A lone phenylalanine, set in a loop beside a helix rich in alanine and arginine, is the only aromatic residue at the site considered here on ribonuclease VapC from Halobacteria.

Target sequence: MIDLMASDEAAVAKLEELVADGKPLGISPLTATEVGTGLRDESAREAFDDVLVDVDVVPFDRDEALRAARIQRRLEADGQRIGVVDAMIAATALERDDAVVTRNVSEFRRVDGVRVTPY

Starting design, an 84-residue minibinder: NLNLRLKKIRYVDDGKYLVVAQAIENKDTNEIEFIGYVYDYKTKEIIFEFKFDVPVDEIDDEEIEDVVDFLLDVGEQYVKIINQ

Here is the predicted structure of the unmutated complex.
Amino acid sequence: MIDLMASDEAAVAKLEELVADGKPLGISPLTATEVGTGLRDESAREAFDDVLVDVDVVPFDRDEALRAARIQRRLEADGQRIGVVDAMIAATALERDDAVVTRNVSEFRRVDGVRVTPY
Amino acid sequence: NLNLRLKKIRYVDDGKYLVVAQAIENKDTNEIEFIGYVYDYKTKEIIFEFKFDVPVDEIDDEEIEDVVDFLLDVGEQYVKIINQ
């Protein structure tokens, strides 16, 4: 699962770089929405649409929702809740046994069992 | 035979959007149906929706509230994203 810290052309360029490395890639539906709505240039939007051909927009369904709620409940007990999109990404990564590729390593390390890969 | 277990709402962006999250028990199937959605008052359309079922014996009342609260947050985040 990929957590993109940018919502602009830099995010598209990063996705293109990761796809070129040939690794299977997944993103959250809200990550895709956030990047798509952040793009201001039609050519950047075309590039995003093109890179999404090779990126899995992973559904957020029952198992992911239950896990995300449990993650936030556990973190809330310690006053350490994470952002809602980060909770969605972490839950999806756990359900798929995937790593989270992120620049926000400290936030995802709060979630037990998530493998974190910086970029 | 449907029984509303929990419903929470949030008016977002000066009331332009309604975010709803609810848990409905279906006593015929013994499942809790969770529904989260965003309603746009201008277009009169649901513009975002999550819906899924969980067996009643796999979830307790505290977890039901946690899921409803999380879905409410997801809907509000969707509104924040489309308004950026």
């Amino acid at each position: 699962m990929i957590d993109l810290m940018a919502s602009d052309e830099a995010a598209v360029a990063k996705l293109e770089e990761l796809v070129a490395d040939g690794k299977p890639l997944g993103i959250s539906p809200l990550t895709a929405t956030e990047v798509g709505t952040g793009l201001r240039d039609e050519s950047a939007r075309e590039a995003f649409d093109d890179v999404l051909v090779d990126v899995d927009v992973v559904p957020f369904d029952r198992d992911e929702a239950l896990r995300a709620a449990r993650i936030q409940r556990r973190l809330e007990a310690d006053g350490q809740r994470i952002g809602v999109v980060d909770a969605m990404i972490a839950a999806t990564a756990l359900e798929r046994d995937d790593a989270v590729v992120t620049r926000n390593v400290s936030e995802f390390r709060r979630v037990d069992g998530v493998r974190v890969t910086p970029y | 035979n449907l029984n509303l277990r929990l419903k929470k709402i949030r008016y977002v962006d000066d009331g332009k959007y309604l975010v709803v999250a609810q848990a409905i028990e279906n006593k015929d199937t013994n499942e809790i149906e969770f529904i989260g959605y965003v309603y746009d008052y201008k277009t009169k359309e649901i513009i975002f929706e999550f819906k899924f079922d969980v067996p009643v014996d796999e979830i307790d009342d505290e977890e039901i509230e946690d899921v409803v609260d999380f879905l409410l947050d997801v809907g509000e985040q969707y509104v924040k994203i489309i308004n950026q």

All structures here are computed, and every verdict on binding is a prediction drawn from scoring a modelled interface, not a measurement.

The starting binder meets the target mainly through its fourth strand and its helix. The strand lays Phe48, Phe50, Phe52 and Val54 against the site. The helix runs from acidic residues paired with target arginines, past Phe70 and Gln77, to Ile81, shortly before the chain ends at Gln84. Each round makes one mutation in the running best, which is initially this design.

## Round 1: Ile81→Asn

Binder Ile81, near the end of the helix, rests against target Leu30, Thr33 and Glu34. With asparagine in its place, the design scores far below the running best and is discarded. The prediction no longer settles on a reliable placement of the binder, so no new contacts can be read. Asparagine is similar in size but polar, which suggests that this patch needs a nonpolar partner.

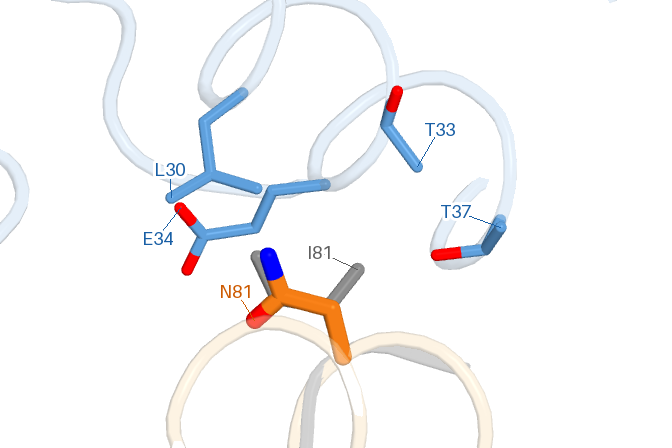
Ile81→Asn, with the old side chain in gray, the new one in orange, and target Leu30, Thr33, Glu34 and Thr37 in blue. In every panel, a dashed line is a polar contact in that particular model; the text follows the consensus of the predictions, so the two can differ.

## Round 2: Thr43→Ser

Thr43 lies in a binder loop and has no lasting contact with the target. Serine scores about level with the running best, so threonine stays. The new residue also makes no steady contact, and although binder Tyr78 now meets target Thr33, that brings no evident benefit.

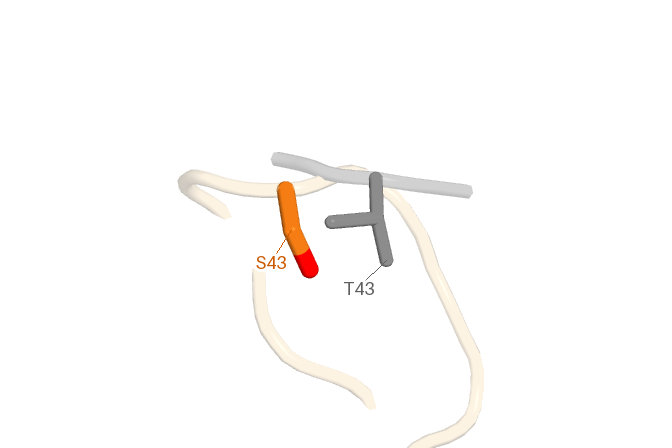
Thr43→Ser, with no target residue near enough to draw.

## Round 3: Glu45→Ser

Binder Glu45 belongs to the fourth strand but does not engage the target. The score hardly moves with serine, and the mutation is not kept. Ser45 likewise stays out of the interface. Elsewhere, binder Glu58 forms a salt bridge with target Arg62 and binder Tyr78 touches target Thr33, so added contacts need not mean a better design.

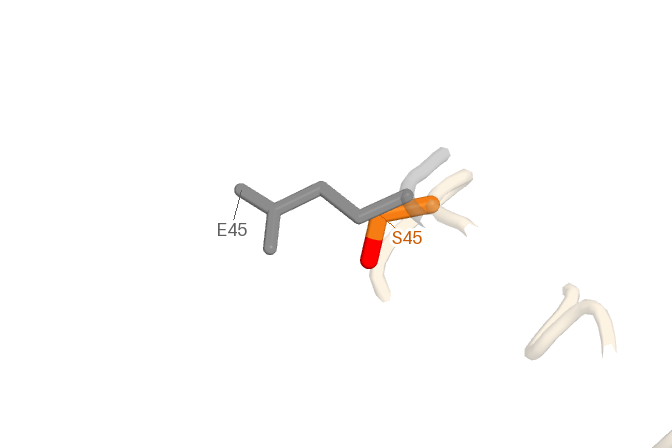
Glu45→Ser, with no target residue within drawing range.

## Round 4: Gln84→Tyr

The binder's last residue, Gln84, hydrogen-bonds to target Thr37 and to the backbone of target Glu34. The tyrosine variant scores below the running best and is dropped. Tyr84 finds no stable hold on the target. Glutamine's flexible amide can both donate and accept hydrogen bonds, and the rigid ring probably cannot bring its hydroxyl to the same partners.

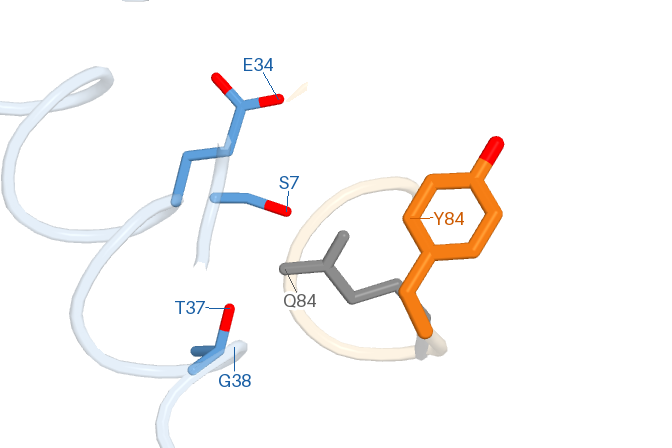
Gln84→Tyr beside target Ser7, Glu34, Thr37 and Gly38.

## Round 5: Glu62→Gln

Early in the binder helix, Glu62 lies against target Arg73 and forms a salt bridge with it. Glutamine scores above the running best and is carried forward. Gln62 keeps the packing while giving up the charge pair. Binder Asp66 already pairs with the same arginine, so a second acid may be unnecessary, and a neutral amide may sit more comfortably in this acidic stretch of helix.

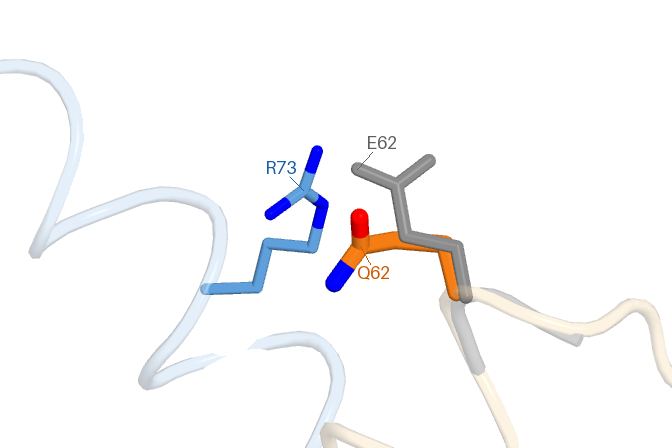
Glu62→Gln next to target Arg73.

## Round 6: Gly36→Ala

Gly36, in the binder's third strand, has no steady partner on the target. Alanine lifts the score above the running best and joins Gln62 in the design. Ala36 makes no lasting contact either, but binder Phe50 gains target Ala65 while binder Phe70 loses target Ala87. The benefit is presumably indirect: replacing a flexible glycine may steady the sheet or adjust how the binder's core fits together.

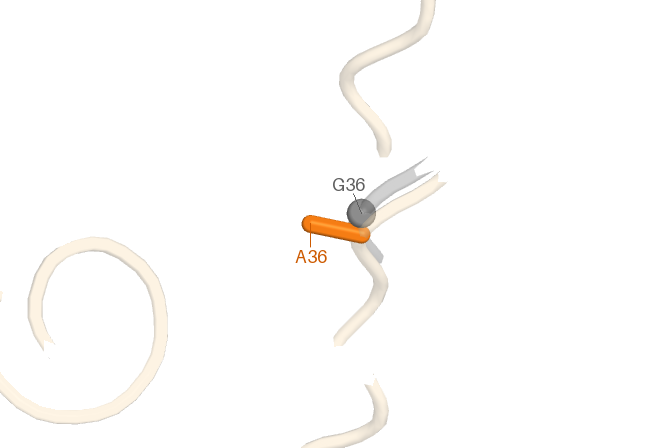
Gly36→Ala, with no target residue close enough to show.

## Round 7: Asp53→Gly

Binder Asp53 sits between Phe52 and Val54 on the fourth strand and only grazes target Arg62. The glycine variant scores on a par with the running best and is not adopted. Gly53 has the same marginal contact. Side chains alternate sides along a strand, so this one probably points away from the surface its neighbours engage.

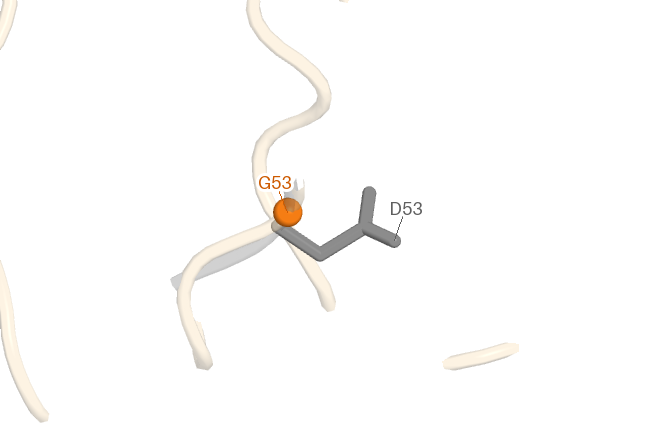
Asp53→Gly, with no target residue near enough to appear.

## Round 8: Lys27→Glu

This mutation reverses the charge at Lys27, a binder loop residue that holds no contact with the target. The score is essentially unchanged, and lysine remains. Glu27 is equally uninvolved, and is likely too far from the site for its charge to matter.

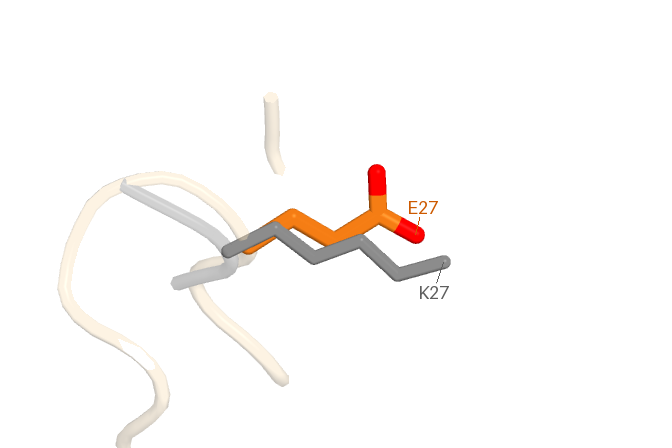
Lys27→Glu, too distant for any target residue to be drawn.

## Round 9: Phe70→Val

From the middle of the binder helix, Phe70 spreads across target Phe60, Ala68, Ala69, Gln72, Val84 and Met88. Valine scores about the same as the running best, which keeps its phenylalanine. Val70 reaches only target Ala68 and Ala69; meanwhile binder Gln77 picks up target Leu30, and binder Phe50 loses target Ala65. A small nonpolar group over the alanines appears to be enough, despite the ring's wider reach.

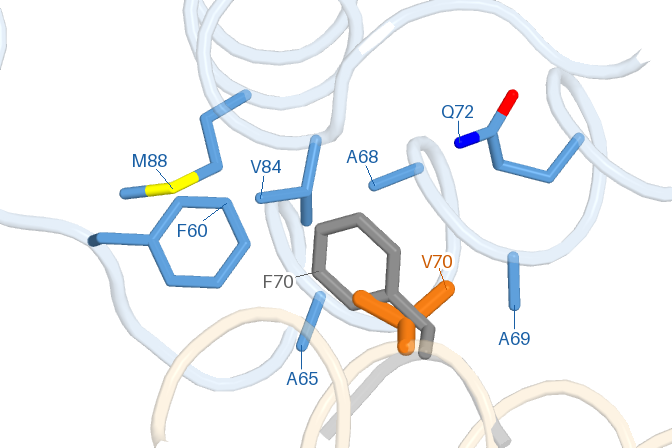
Phe70→Val among target Phe60, Ala65, Ala68, Ala69, Gln72, Val84 and Met88.

## Round 10: Phe50→Trp

Binder Phe50, on the fourth strand, contacts target Phe60, Asp61 and Ala65. Tryptophan puts the design below the running best and is set aside. Trp50 still touches target Phe60 and Ala65 and adds a hydrogen bond to the Phe60 backbone, but it loses Asp61. The larger ring may fit awkwardly against this target loop, at a cost that the hydrogen bond does not repay.

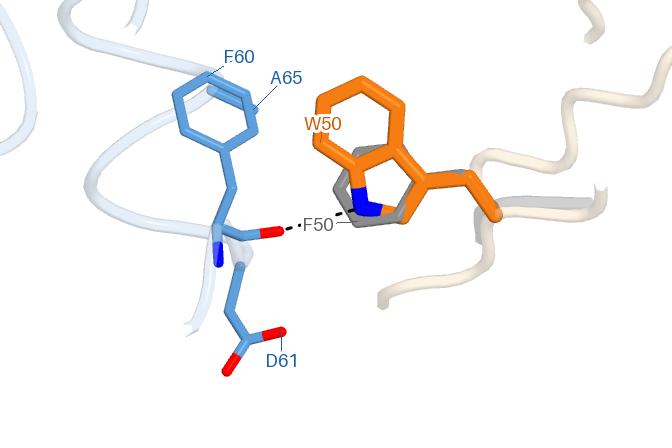
Phe50→Trp with target Phe60, Asp61 and Ala65.

## Round 11: Ile81→Ser

Serine replaces binder Ile81, which still covers target Leu30, Thr33 and Glu34. The result scores far below the running best, and isoleucine is retained. Ser81 makes no steady contact, and binder Gln84 loses its hydrogen bond to the backbone of target Glu34. Together with the asparagine result, this suggests that nonpolar bulk here anchors the end of the helix and helps position the terminal residue.

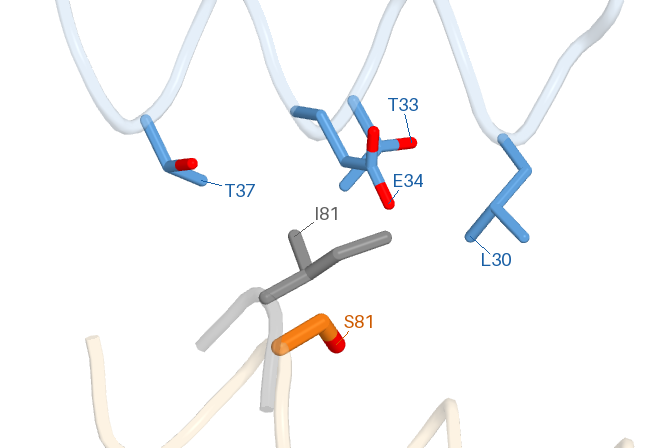
Ile81→Ser facing target Leu30, Thr33, Glu34 and Thr37.

## Round 12: Glu58→Gly

In the running best, Glu58 reaches from the loop before the binder helix to form a salt bridge with target Arg62. The glycine variant scores above that design and replaces it, retaining Ala36 and Gln62. Gly58 has no steady contact, so the contacts do not explain the gain. Glycine may let the loop turn more easily, and an exposed salt bridge is often worth little because water competes for both charges.

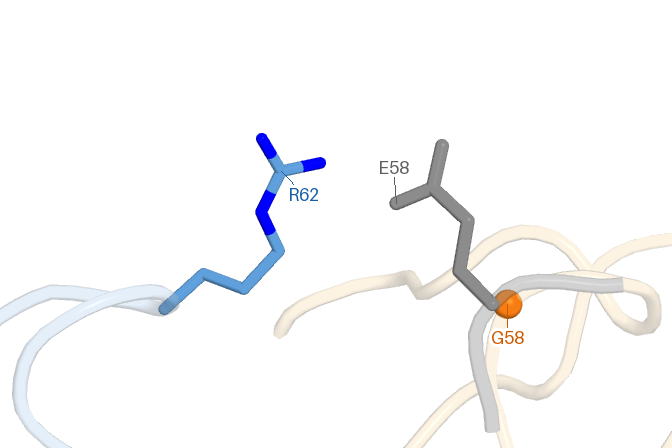
Glu58→Gly near target Arg62.

## Round 13: Glu33→His

Binder Glu33 is on the third strand, with no persistent target contact. Histidine scores below the running best and is not taken up. His33 does not engage the target either, leaving the cause unclear. The result does caution against assuming that removing any acid from the binder helps.

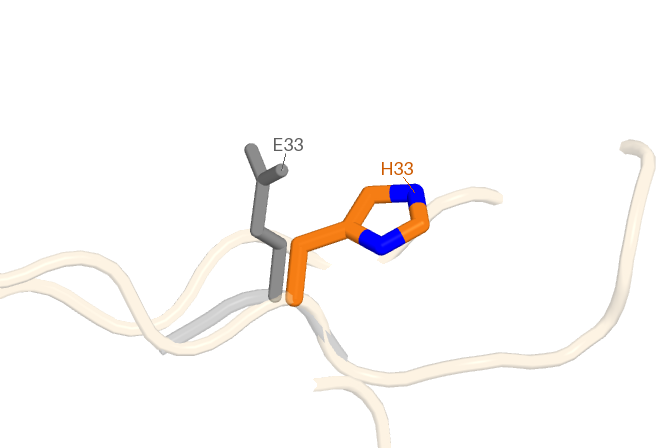
Glu33→His, with no target residue close enough to include.

## Round 14: Phe70→Glu

Binder Phe70 now lies on target Phe60, Ala68, Ala69, Val84 and Met88. Changing it to glutamate sends the score far below the running best, so phenylalanine stays. Glu70 touches target Ala68 and Ala69 and forms a salt bridge with target Arg81. Valine keeps the same packing partners without penalty, so the likely problem is burying a charge on a nonpolar surface, rather than losing the ring.

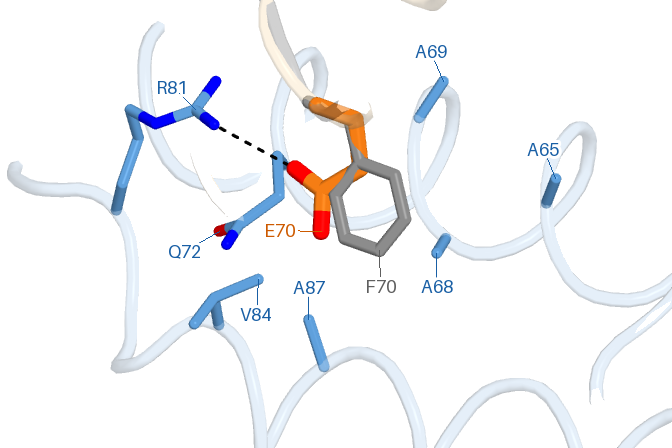
Phe70→Glu among target Ala65, Ala68, Ala69, Gln72, Arg81, Val84 and Ala87.

## Round 15: Phe50→Ile

Isoleucine takes the place of binder Phe50, whose ring meets target Phe60, Asp61 and Ala65. This design scores roughly even with the running best and is not carried forward. Ile50 only brushes target Phe60. Binder Phe70 gains target Gln72 and Ala87, and binder Val74 gains target Val84, while binder Phe52 and Val67 lose target Leu66 and Ala69, respectively. These shifts may offset one another, and the position seems to accept a smaller nonpolar residue more readily than a larger one.

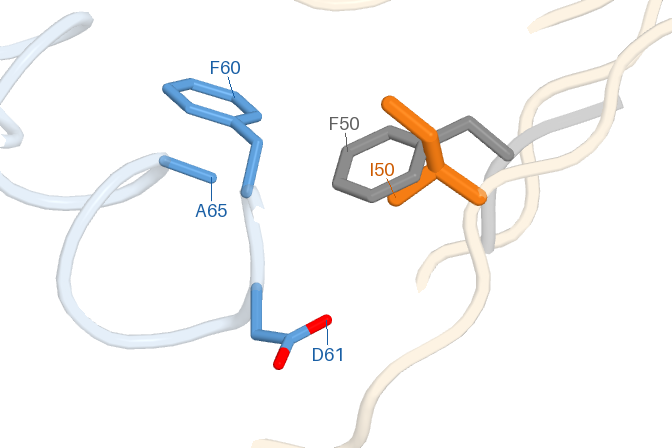
Phe50→Ile beside target Phe60, Asp61 and Ala65.

## Round 16: Gln77→Phe

Gln77, on the binder helix, leans against target Val84 and Val85. With phenylalanine, the design scores far below the running best and is rejected. Phe77 keeps those partners and also reaches target Glu34, while binder Ile81 gains target Thr37. Lost packing therefore cannot account for the drop. One possibility is that the ring crowds the target's Glu34 and screens its charge from water, which a slimmer, polar glutamine avoids.

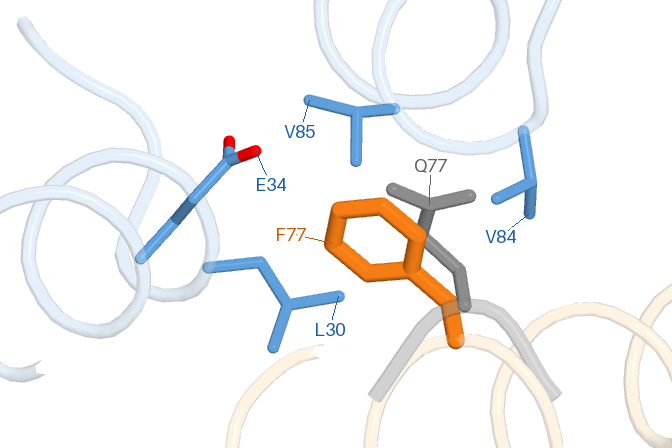
Gln77→Phe with target Leu30, Glu34, Val84 and Val85.

## Round 17: Phe52→His

Binder Phe52, on the fourth strand, nestles against target Arg62, Ala65 and Leu66. Histidine scores far below the running best, which stands unchanged. His52 contacts target Asp61 and Arg62 but leaves Ala65 and Leu66. Binder Val67 takes up target Leu66, and binder Phe70 adds target Gln72 and Ala87, without rescuing the design. The smaller, more polar ring is probably a poor cover for this nonpolar face of the target helix.

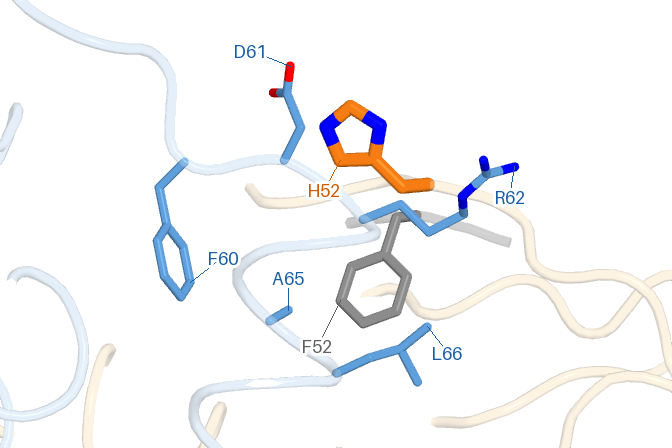
Phe52→His against target Phe60, Asp61, Arg62, Ala65 and Leu66.

## The final design

The overall best is the design from round 12, carrying Gly36→Ala + Glu58→Gly + Glu62→Gln. It scores far above the starting design, and its interface is predicted with confidence.

Final sequence: NLNLRLKKIRYVDDGKYLVVAQAIENKDTNEIEFIAYVYDYKTKEIIFEFKFDVPVDGIDDQEIEDVVDFLLDVGEQYVKIINQ

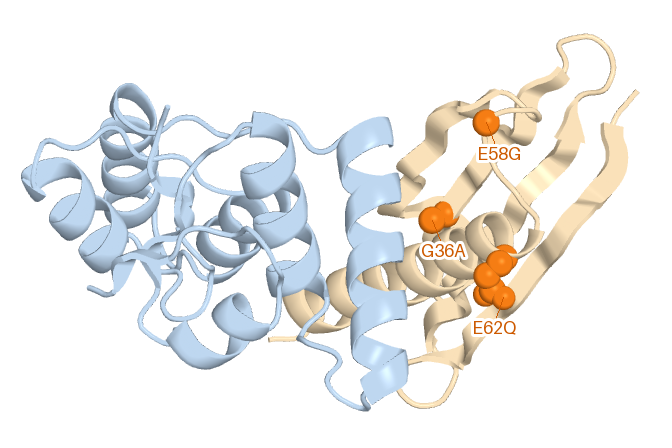
The whole final complex, with the target in pale blue, the binder in pale orange, and the side chains that differ from the start as orange spheres.

## What this target wants from a binder

The predictions favor nonpolar side chains at binder positions 52, 70 and 81. Phe52 covers target Ala65 and Leu66, and Ile81 covers the patch around target Leu30 and Thr33. Position 70 sits over target Ala68 and Ala69, where valine serves about as well as phenylalanine. Every polar or charged replacement tried at these positions greatly weakens predicted binding. Binder position 50, beside target Phe60, accepts phenylalanine or isoleucine but fares worse with tryptophan.

Around these residues, the predictions favor glutamine over the aromatic residues tried at binder positions 77 and 84, with Gln84 hydrogen-bonding to target Glu34 and Thr37. Binder Asp66 and Asp73 keep salt bridges to target Arg73 and Arg81, though their value is untested. Neutral Gln62 and Gly58 are preferred to glutamates that pair with target arginines, and Ala36 is preferred to glycine within the binder's sheet.

On this computed evidence, a design should avoid polar groups on the nonpolar patches and added aromatic bulk at binder positions 50, 77 and 84. Nor should it sacrifice a good nonpolar fit for an extra salt bridge or hydrogen bond.